# Side-chain choices in a minibinder against a NUDIX protein

The surface this binder covers spans helices, strands and loops of a NUDIX domain-containing protein from Bacilli. It is rich in arginine and glutamate, with aromatic and aliphatic side chains scattered among the charges.

Target sequence: MIWKKWRCPFIRNRSAVVIVQNGRVALMKRVRNNEVYYVFPGGGIEPSETPEEAAKREAFEELGVLVKVGQCMSEIEYEGIQYFFEADITGGIFGAGQGEELTDVNDTRGTYLPVWIDMTALTTIDVRPREVTVKITSNSASKKNPNQLR

Starting binder, 91 residues: SRELSPNMSIELPLGLPITARQIRRYVAEFAEDGGAEELAEDPDALTRYVFREKLISKGDTPDEAERAAREYVAGLSPEKRARLRRFLLAQ

Co-folded model of the target and the binder:
């Protein structure tokens, strides 16, 4: 059977949160195809949402936390726009997961788990995207004074 | 409003959990986009669409997501494919 031509795929903008607390950053650990890497909590923006609303929703669904969404610290164009918002936890229980996740008891090919990662470890693990990771380590390791030329 | 049971399990060969809300959204998009005709030619077309769109929402390119979705569905047993098919069509 030859596949029918797909309709035009939807372009999905995405939002993610950057939560730094007590020298640690909240990430999702992903295991896929024998590869371990870390991504910022986030996902696709729904049609009736702002990027900020999607960031808040994704933090609740993936981490189980309520957040106050702050400044958009980065935008990356890659098949749509991916927004990265600084955010602070205001409630919830980290790791609890509050959405209706269809977790399969046989999750045989990988994991997708919220974790706190020490900022000093970010240079030794695969955190994606690197552009945002570099910004986070720069901001934590040194104040922005070296980058001001006035 | 209708909700999926908290005890509903679905195998996620990609290691990515998917919420009931996300599933219902993707199923609706598939139906609006001519999905019934595609299902007549390939009973697993909806399953691949849902996996592909979930992957795209998590940052895959369309080409990466299409390839991964095809590989993952092809790697499922016929029983698991049929179970996923029935589950998704009920949404």
């Amino acid at each position: 059977m030859i596949w029918k031509k797909w309709r035009c795929p939807f372009i999905r903008n995405r939002s993610a949160v950057v939560i730094v607390q007590n020298g640690r950053v909240a990430l999702m650990k992903r295991v896929r195809n024998n590869e371990v890497y870390y991504v910022f909590p986030g996902g696709g923006i729904e049609p009736s949402e702002t990027p900020e609303e999607a960031a808040k929703r994704e933090a609740f669904e993936e981490l189980g936390v309520l957040v106050k969404v702050g400044q958009c610290m980065s935008e990356i164009e890659y098949e749509g726009i991916q927004y990265f918002f600084e955010a602070d936890i205001t409630g919830g229980i980290f790791g609890a997961g509050q959405g209706e996740e269809l977790t399969d008891v046989n999750d045989t090919r990988g994991t997708y788990l919220p974790v706190w990662i020490d900022m000093t470890a970010l240079t030794t693990i695969d955190v994606r995207p690197r552009e945002v990771t570099v910004k986070i380590t720069s901001n934590s390791a040194s104040k922005k004074n070296p980058n001001q030329l006035r | 409003s209708r909700e999926l049971s908290p005890n509903m399990s679905i195998e996620l060969p990609l290691g990515l959990p998917i919420t009931a809300r996300q599933i219902r959204r993707y199923v609706a998009e598939f139906a609006e986009d001519g999905g019934a005709e595609e299902l007549a030619e390939d009973p697993d077309a909806l399953t691949r669409y849902v996996f592909r769109e979930k992957l795209i929402s998590k940052g895959d390119t369309p080409d990466e997501a299409e390839r991964a979705a095809r590989e993952y569905v092809a790697g499922l047993s016929p029983e698991k494919r049929a179970r996923l098919r029935r589950f998704l069509l009920a949404q």

All structures here are computed, and every effect on binding comes from a calculation rather than a measurement. Each variant is compared with the parent sequence, meaning the best design up to that point.

## 1. Position 25

Q: What does R to P at position 25, in the binder's first helix, do?

A: The calculation disfavors it. Binder R25 lies against target E46 and P47, near the like charge of target R12. With proline, the binder cannot be placed reliably, perhaps because proline lacks the backbone NH that a helix needs.

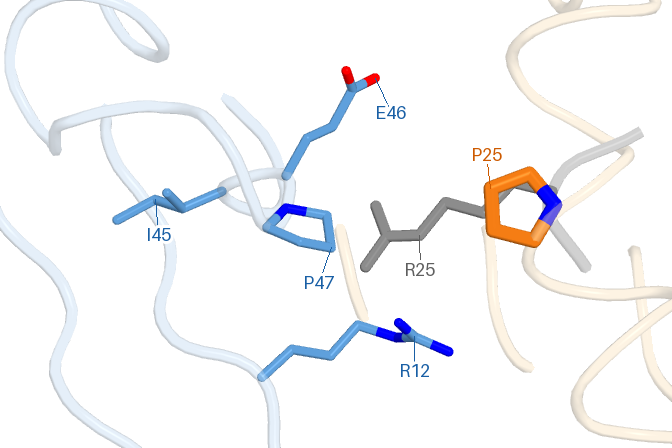
R to P at position 25 near target R12, I45, E46 and P47, with the old side chain gray, the new one orange and target residues blue. Each close-up shows one of several predicted models, with close polar atoms joined by dashes; some don't hold up in repeat predictions, and the text doesn't count them.

## 2. Position 57

Q: How does S to E at position 57, in the third helix, fare?

A: The modelled interaction gets weaker. Binder S57 shares a backbone hydrogen bond with target G44, while the variant has no dependable binding geometry. Such a close approach may leave too little room for glutamate.

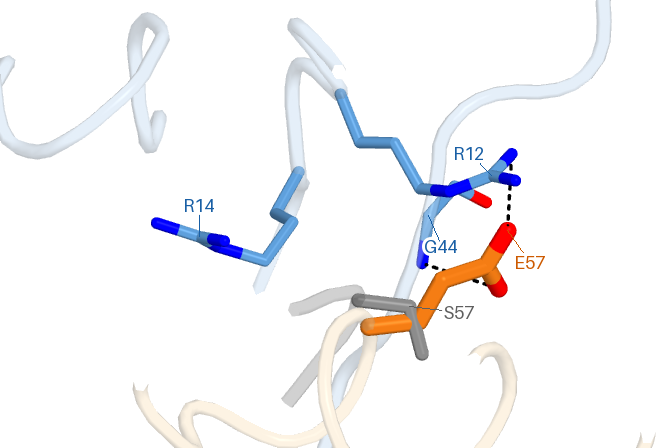
S to E at position 57, with target R12, R14 and G44.

## 3. Position 10

Q: What follows from I to H at position 10, in the first strand?

A: This variant is disfavored. Binder I10 only grazes target L102 and T103, yet histidine leaves the binder's placement uncertain. Those faint contacts do not explain the result.

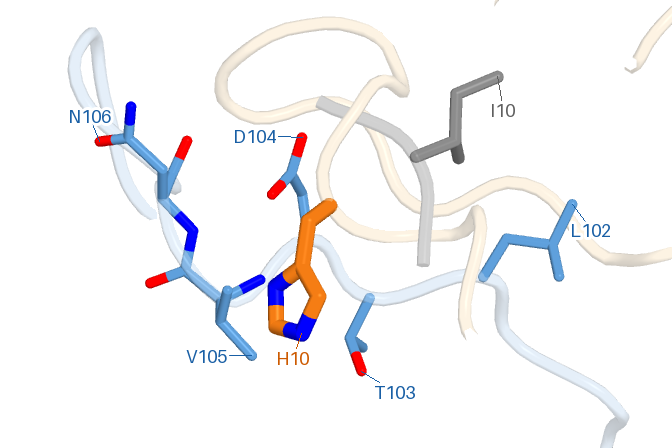
I to H at position 10, laid onto the parent's pose beside target L102 through N106.

## 4. Position 11

Q: What happens with E to R at position 11, in the same strand?

A: The modelled interaction gets much stronger, and this variant becomes the parent sequence. Binder E11 hardly reaches target N106. In a shifted pose, R11 rests against target Q98 and G99 and forms backbone hydrogen bonds with target E100 and L102. Binder Q22 also gains a hydrogen bond to target E61, and binder L84 meets target L102. A positive side chain plausibly suits this acidic loop better, letting the backbones pair.

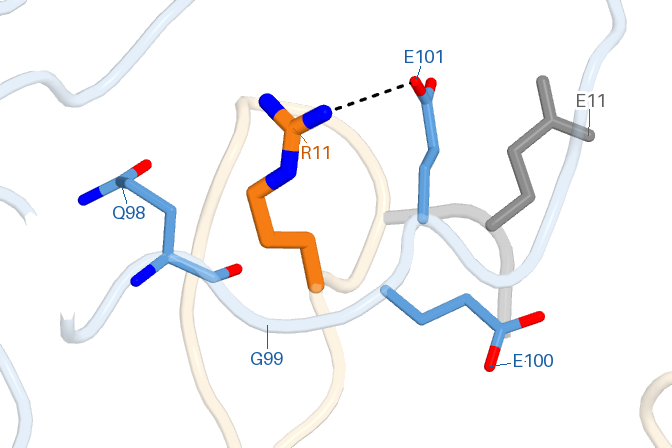
E to R at position 11, with the old binder laid onto the new pose beside target Q98 through E101.

## 5. Position 10

Q: With R11 in place, what does I to S at position 10 do?

A: The calculation disfavors it. Both side chains contact target L102, and the variant adds a contact from binder L14 to target R32 and a salt bridge from binder K80 to target D104. Since serine and histidine both fall short, isoleucine's nonpolar bulk or its preference for strands may matter.

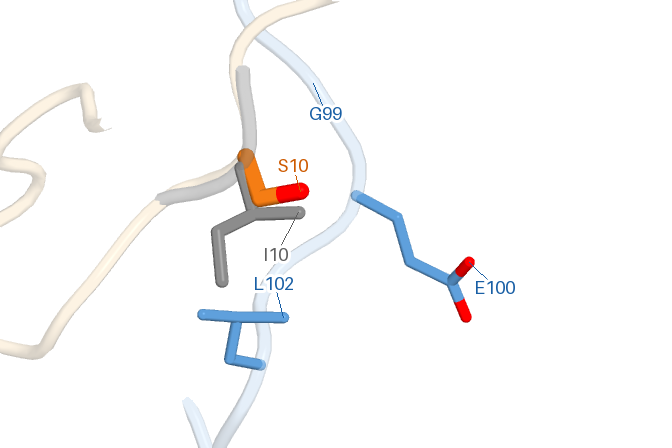
I to S at position 10, with target G99, E100 and L102.

## 6. Position 58

Q: How does K to Y at position 58, in the third helix, compare?

A: It is strongly disfavored. Binder K58 forms salt bridges with target E58 and E62 and hydrogen-bonds to the backbone of target G42. Tyrosine lies against target G42, G43, E62 and Y112 and hydrogen-bonds to E62, but the salt bridges vanish. Binder Q22 also loses its bond to target E61, although binder E29 pairs with target R12. A neutral ring apparently cannot replace a positive charge at this acidic site.

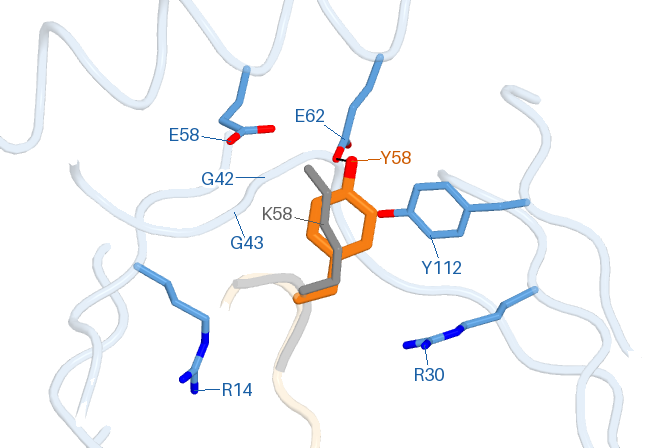
K to Y at position 58, with target G42, G43, E58, E62 and Y112.

## 7. Position 14

Q: What comes of L to D at position 14, in a binder loop?

A: The calculation strongly favors it, and D14 joins R11 in the parent sequence. Binder L14 leans on target R109, whereas aspartate forms salt bridges with target R30 and R32 and a backbone hydrogen bond with target T111. Matching these positive charges probably drives the gain.

The pose also shifts. Binder R11 gives up its contact with target Q98 and its backbone bonds to E100 and L102. Binder S9 now pairs with the backbone of target E100, and binder M8 settles against target E100 and L102.

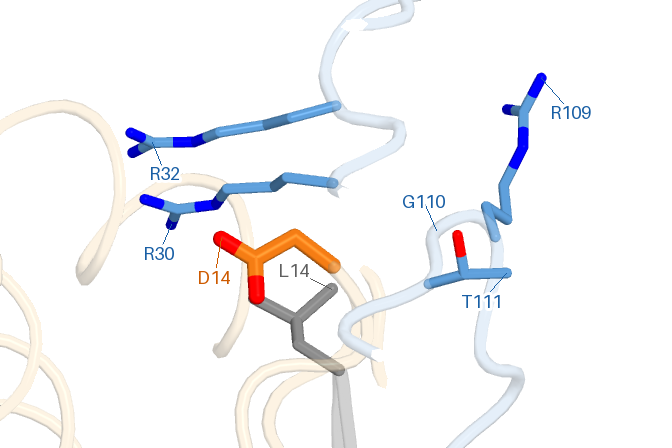
L to D at position 14, with target R30, R32, R109, G110 and T111.

## 8. Position 21

Q: What is the effect of R to L at position 21, in the first helix?

A: The modelled interaction weakens. Binder R21 makes salt bridges with target E46 and E61, while leucine keeps no lasting target contact. Those bridges seem to outweigh any repulsion from nearby target R57.

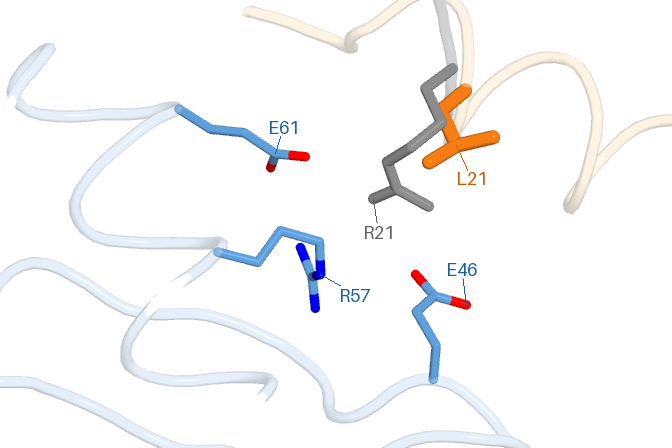
R to L at position 21, with target E46, R57 and E61.

## 9. Position 55

Q: How does L to M at position 55, in the third helix, fare?

A: A much weaker modelled interaction results. Binder L55 just brushes target R30 and R32, and methionine has no persistent contact. Binder L4 reaches target L102, but binder P13, D14 and Y72 lose hydrogen bonds to target G110, T111 and R32, respectively. Leucine may help hold these parts of the binder in position.

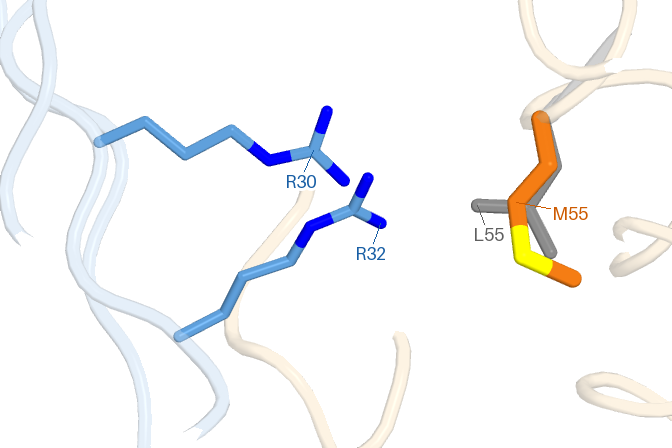
L to M at position 55, with target R30 and R32.

## 10. Position 37

Q: What does E to K at position 37, in the second helix, do?

A: The modelled interaction is essentially unchanged, so the parent sequence stays. Neither side chain engages the target consistently, which probably explains why reversing the charge matters so little.

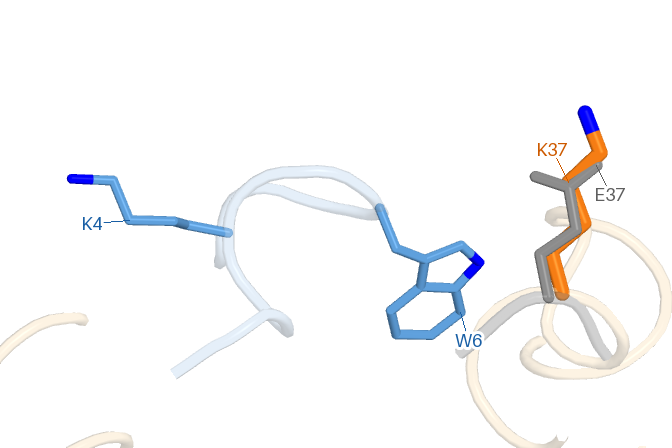
E to K at position 37, with target K4 and W6.

## 11. Position 30

Q: What happens with F to E at position 30, in the first helix?

A: The calculation has no clear preference, and F30 is retained. In the current pose, neither the aromatic ring nor the acid keeps hold of the target.

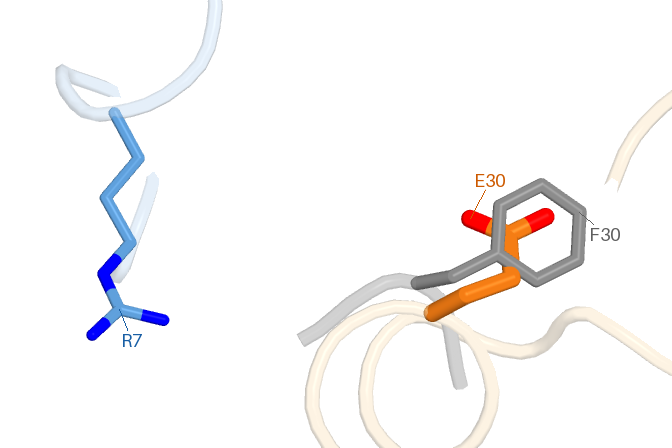
F to E at position 30, with target R7.

## 12. Position 83

Q: How does R to K at position 83, in the fifth helix, compare?

A: The two come out about level in the calculation, and R83 stays. Arginine touches target D104 and V105, forming a salt bridge with D104. Lysine keeps the V105 contact and hydrogen-bonds to the backbone of target T103, while binder K80 meets D104. These new contacts may offset the lost bridge.

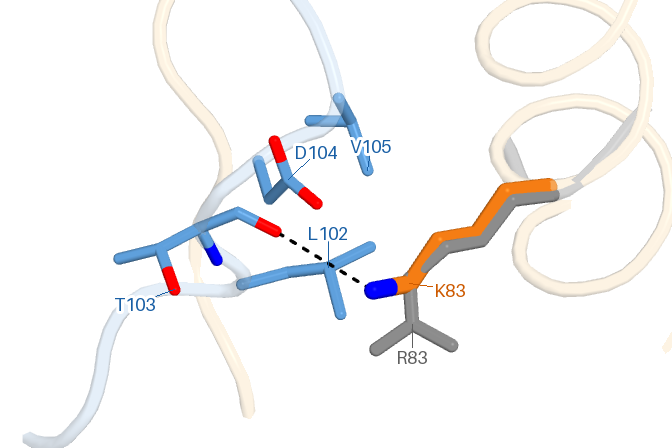
R to K at position 83, with target L102 through V105.

## 13. Position 55

Q: What follows from L to I at position 55?

A: Isoleucine is disfavored by the calculation. Leucine's light touch on target R30 and R32 disappears, and binder R21 comes against target R57. As with methionine, binder Y72 loses its hydrogen bond to target R32, suggesting that leucine's shape matters beyond its hydrophobicity.

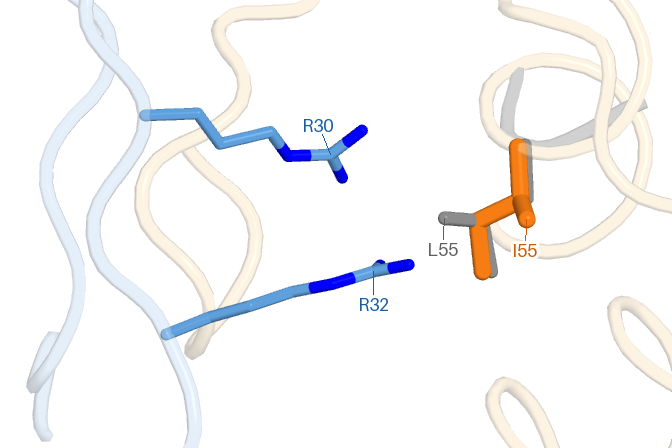
L to I at position 55, with target R30 and R32.

## 14. Position 21

Q: What comes of R to E at position 21?

A: The modelled interaction gets weaker. Glutamate forfeits the salt bridges to target E46 and E61 and puts a negative charge beside E61. Binder R25 now sits near the like charge of target R57 instead of R12. Together with the leucine variant, this points to a preference for positive charge here.

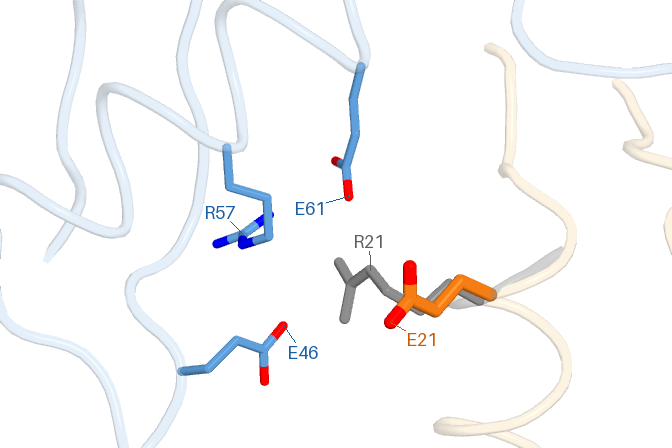
R to E at position 21, with target E46, R57 and E61.

## 15. Position 14

Q: What is the effect of D to Y at position 14?

A: The calculation disfavors it. Tyrosine keeps the backbone bond to target T111 and rests on target R32 and R109, but loses the salt bridges to R30 and R32. Binder P13 also loses its backbone bonds to target R109 and G110, and binder Y72 its bond to target R32. As with leucine, neutral bulk seems a poor replacement for an acid.

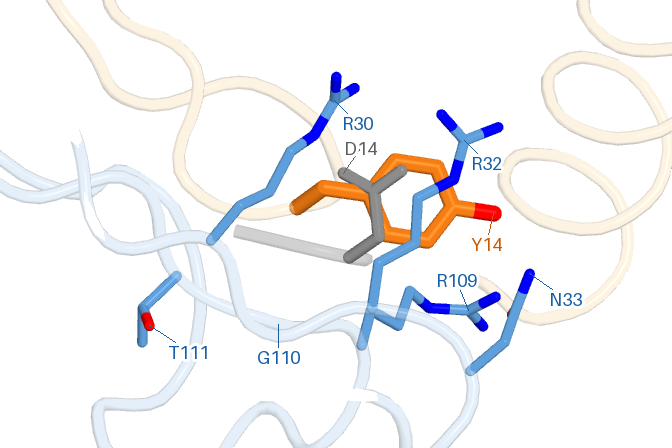
D to Y at position 14, with target R30, R32, R109, G110 and T111.

## 16. Position 35

Q: What does G to L at position 35, in the second helix, do?

A: The modelled interaction holds about steady, and G35 remains. Glycine skims target W6 and leucine skims target W3, and both contacts are probably too slight to matter.

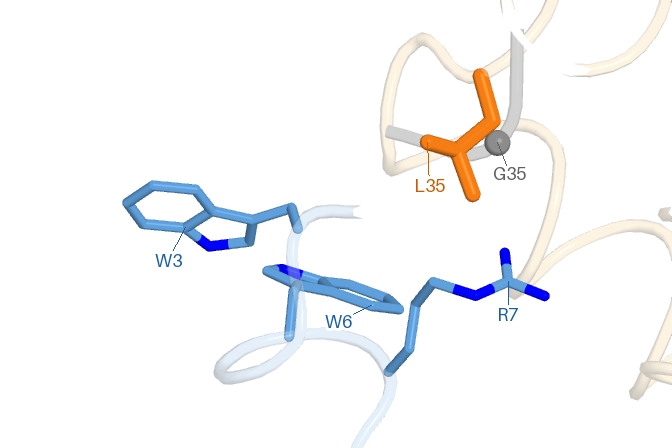
G to L at position 35, with target W3, W6 and R7.

## What this target wants from a binder

The best design carries E to R at position 11 and L to D at position 14. Its modelled interaction is much stronger than the starting binder's, and its interface is predicted with confidence.

Final sequence: SRELSPNMSIRLPDGLPITARQIRRYVAEFAEDGGAEELAEDPDALTRYVFREKLISKGDTPDEAERAAREYVAGLSPEKRARLRRFLLAQ

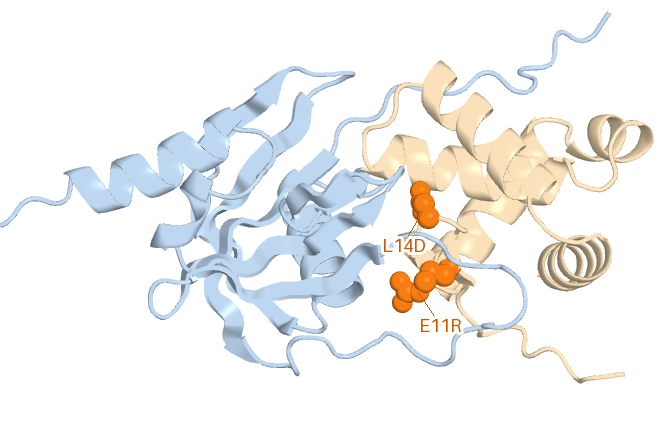
The final complex, with the target pale blue, the binder pale orange and the substituted binder residues R11 and D14 as orange spheres.

The predictions favor charges matched to each patch of the target. They call for an acid at binder position 14, facing target R30 and R32, and positive side chains at binder positions 11, 21 and 58. In the final model, binder R11 pairs with target E101, R21 with target E46 and E61, and K58 with target E62.

The favored design also brings the backbones together, bonding binder S9 to target E100 and L102, binder P13 and D14 to target R109 through T111, and the small binder S57 to target G44. Among the residues tried, the calculation prefers isoleucine at binder position 10, against target L102, and leucine at 55, where it may support neighboring contacts.

The substitutions tried at binder positions 30, 35, 37 and 83 make little computed difference. The predictions argue against proline at 25, glutamate at 57, polar residues at 10, even similar replacements for leucine at 55, and removing the matched charges at 14, 21 or 58.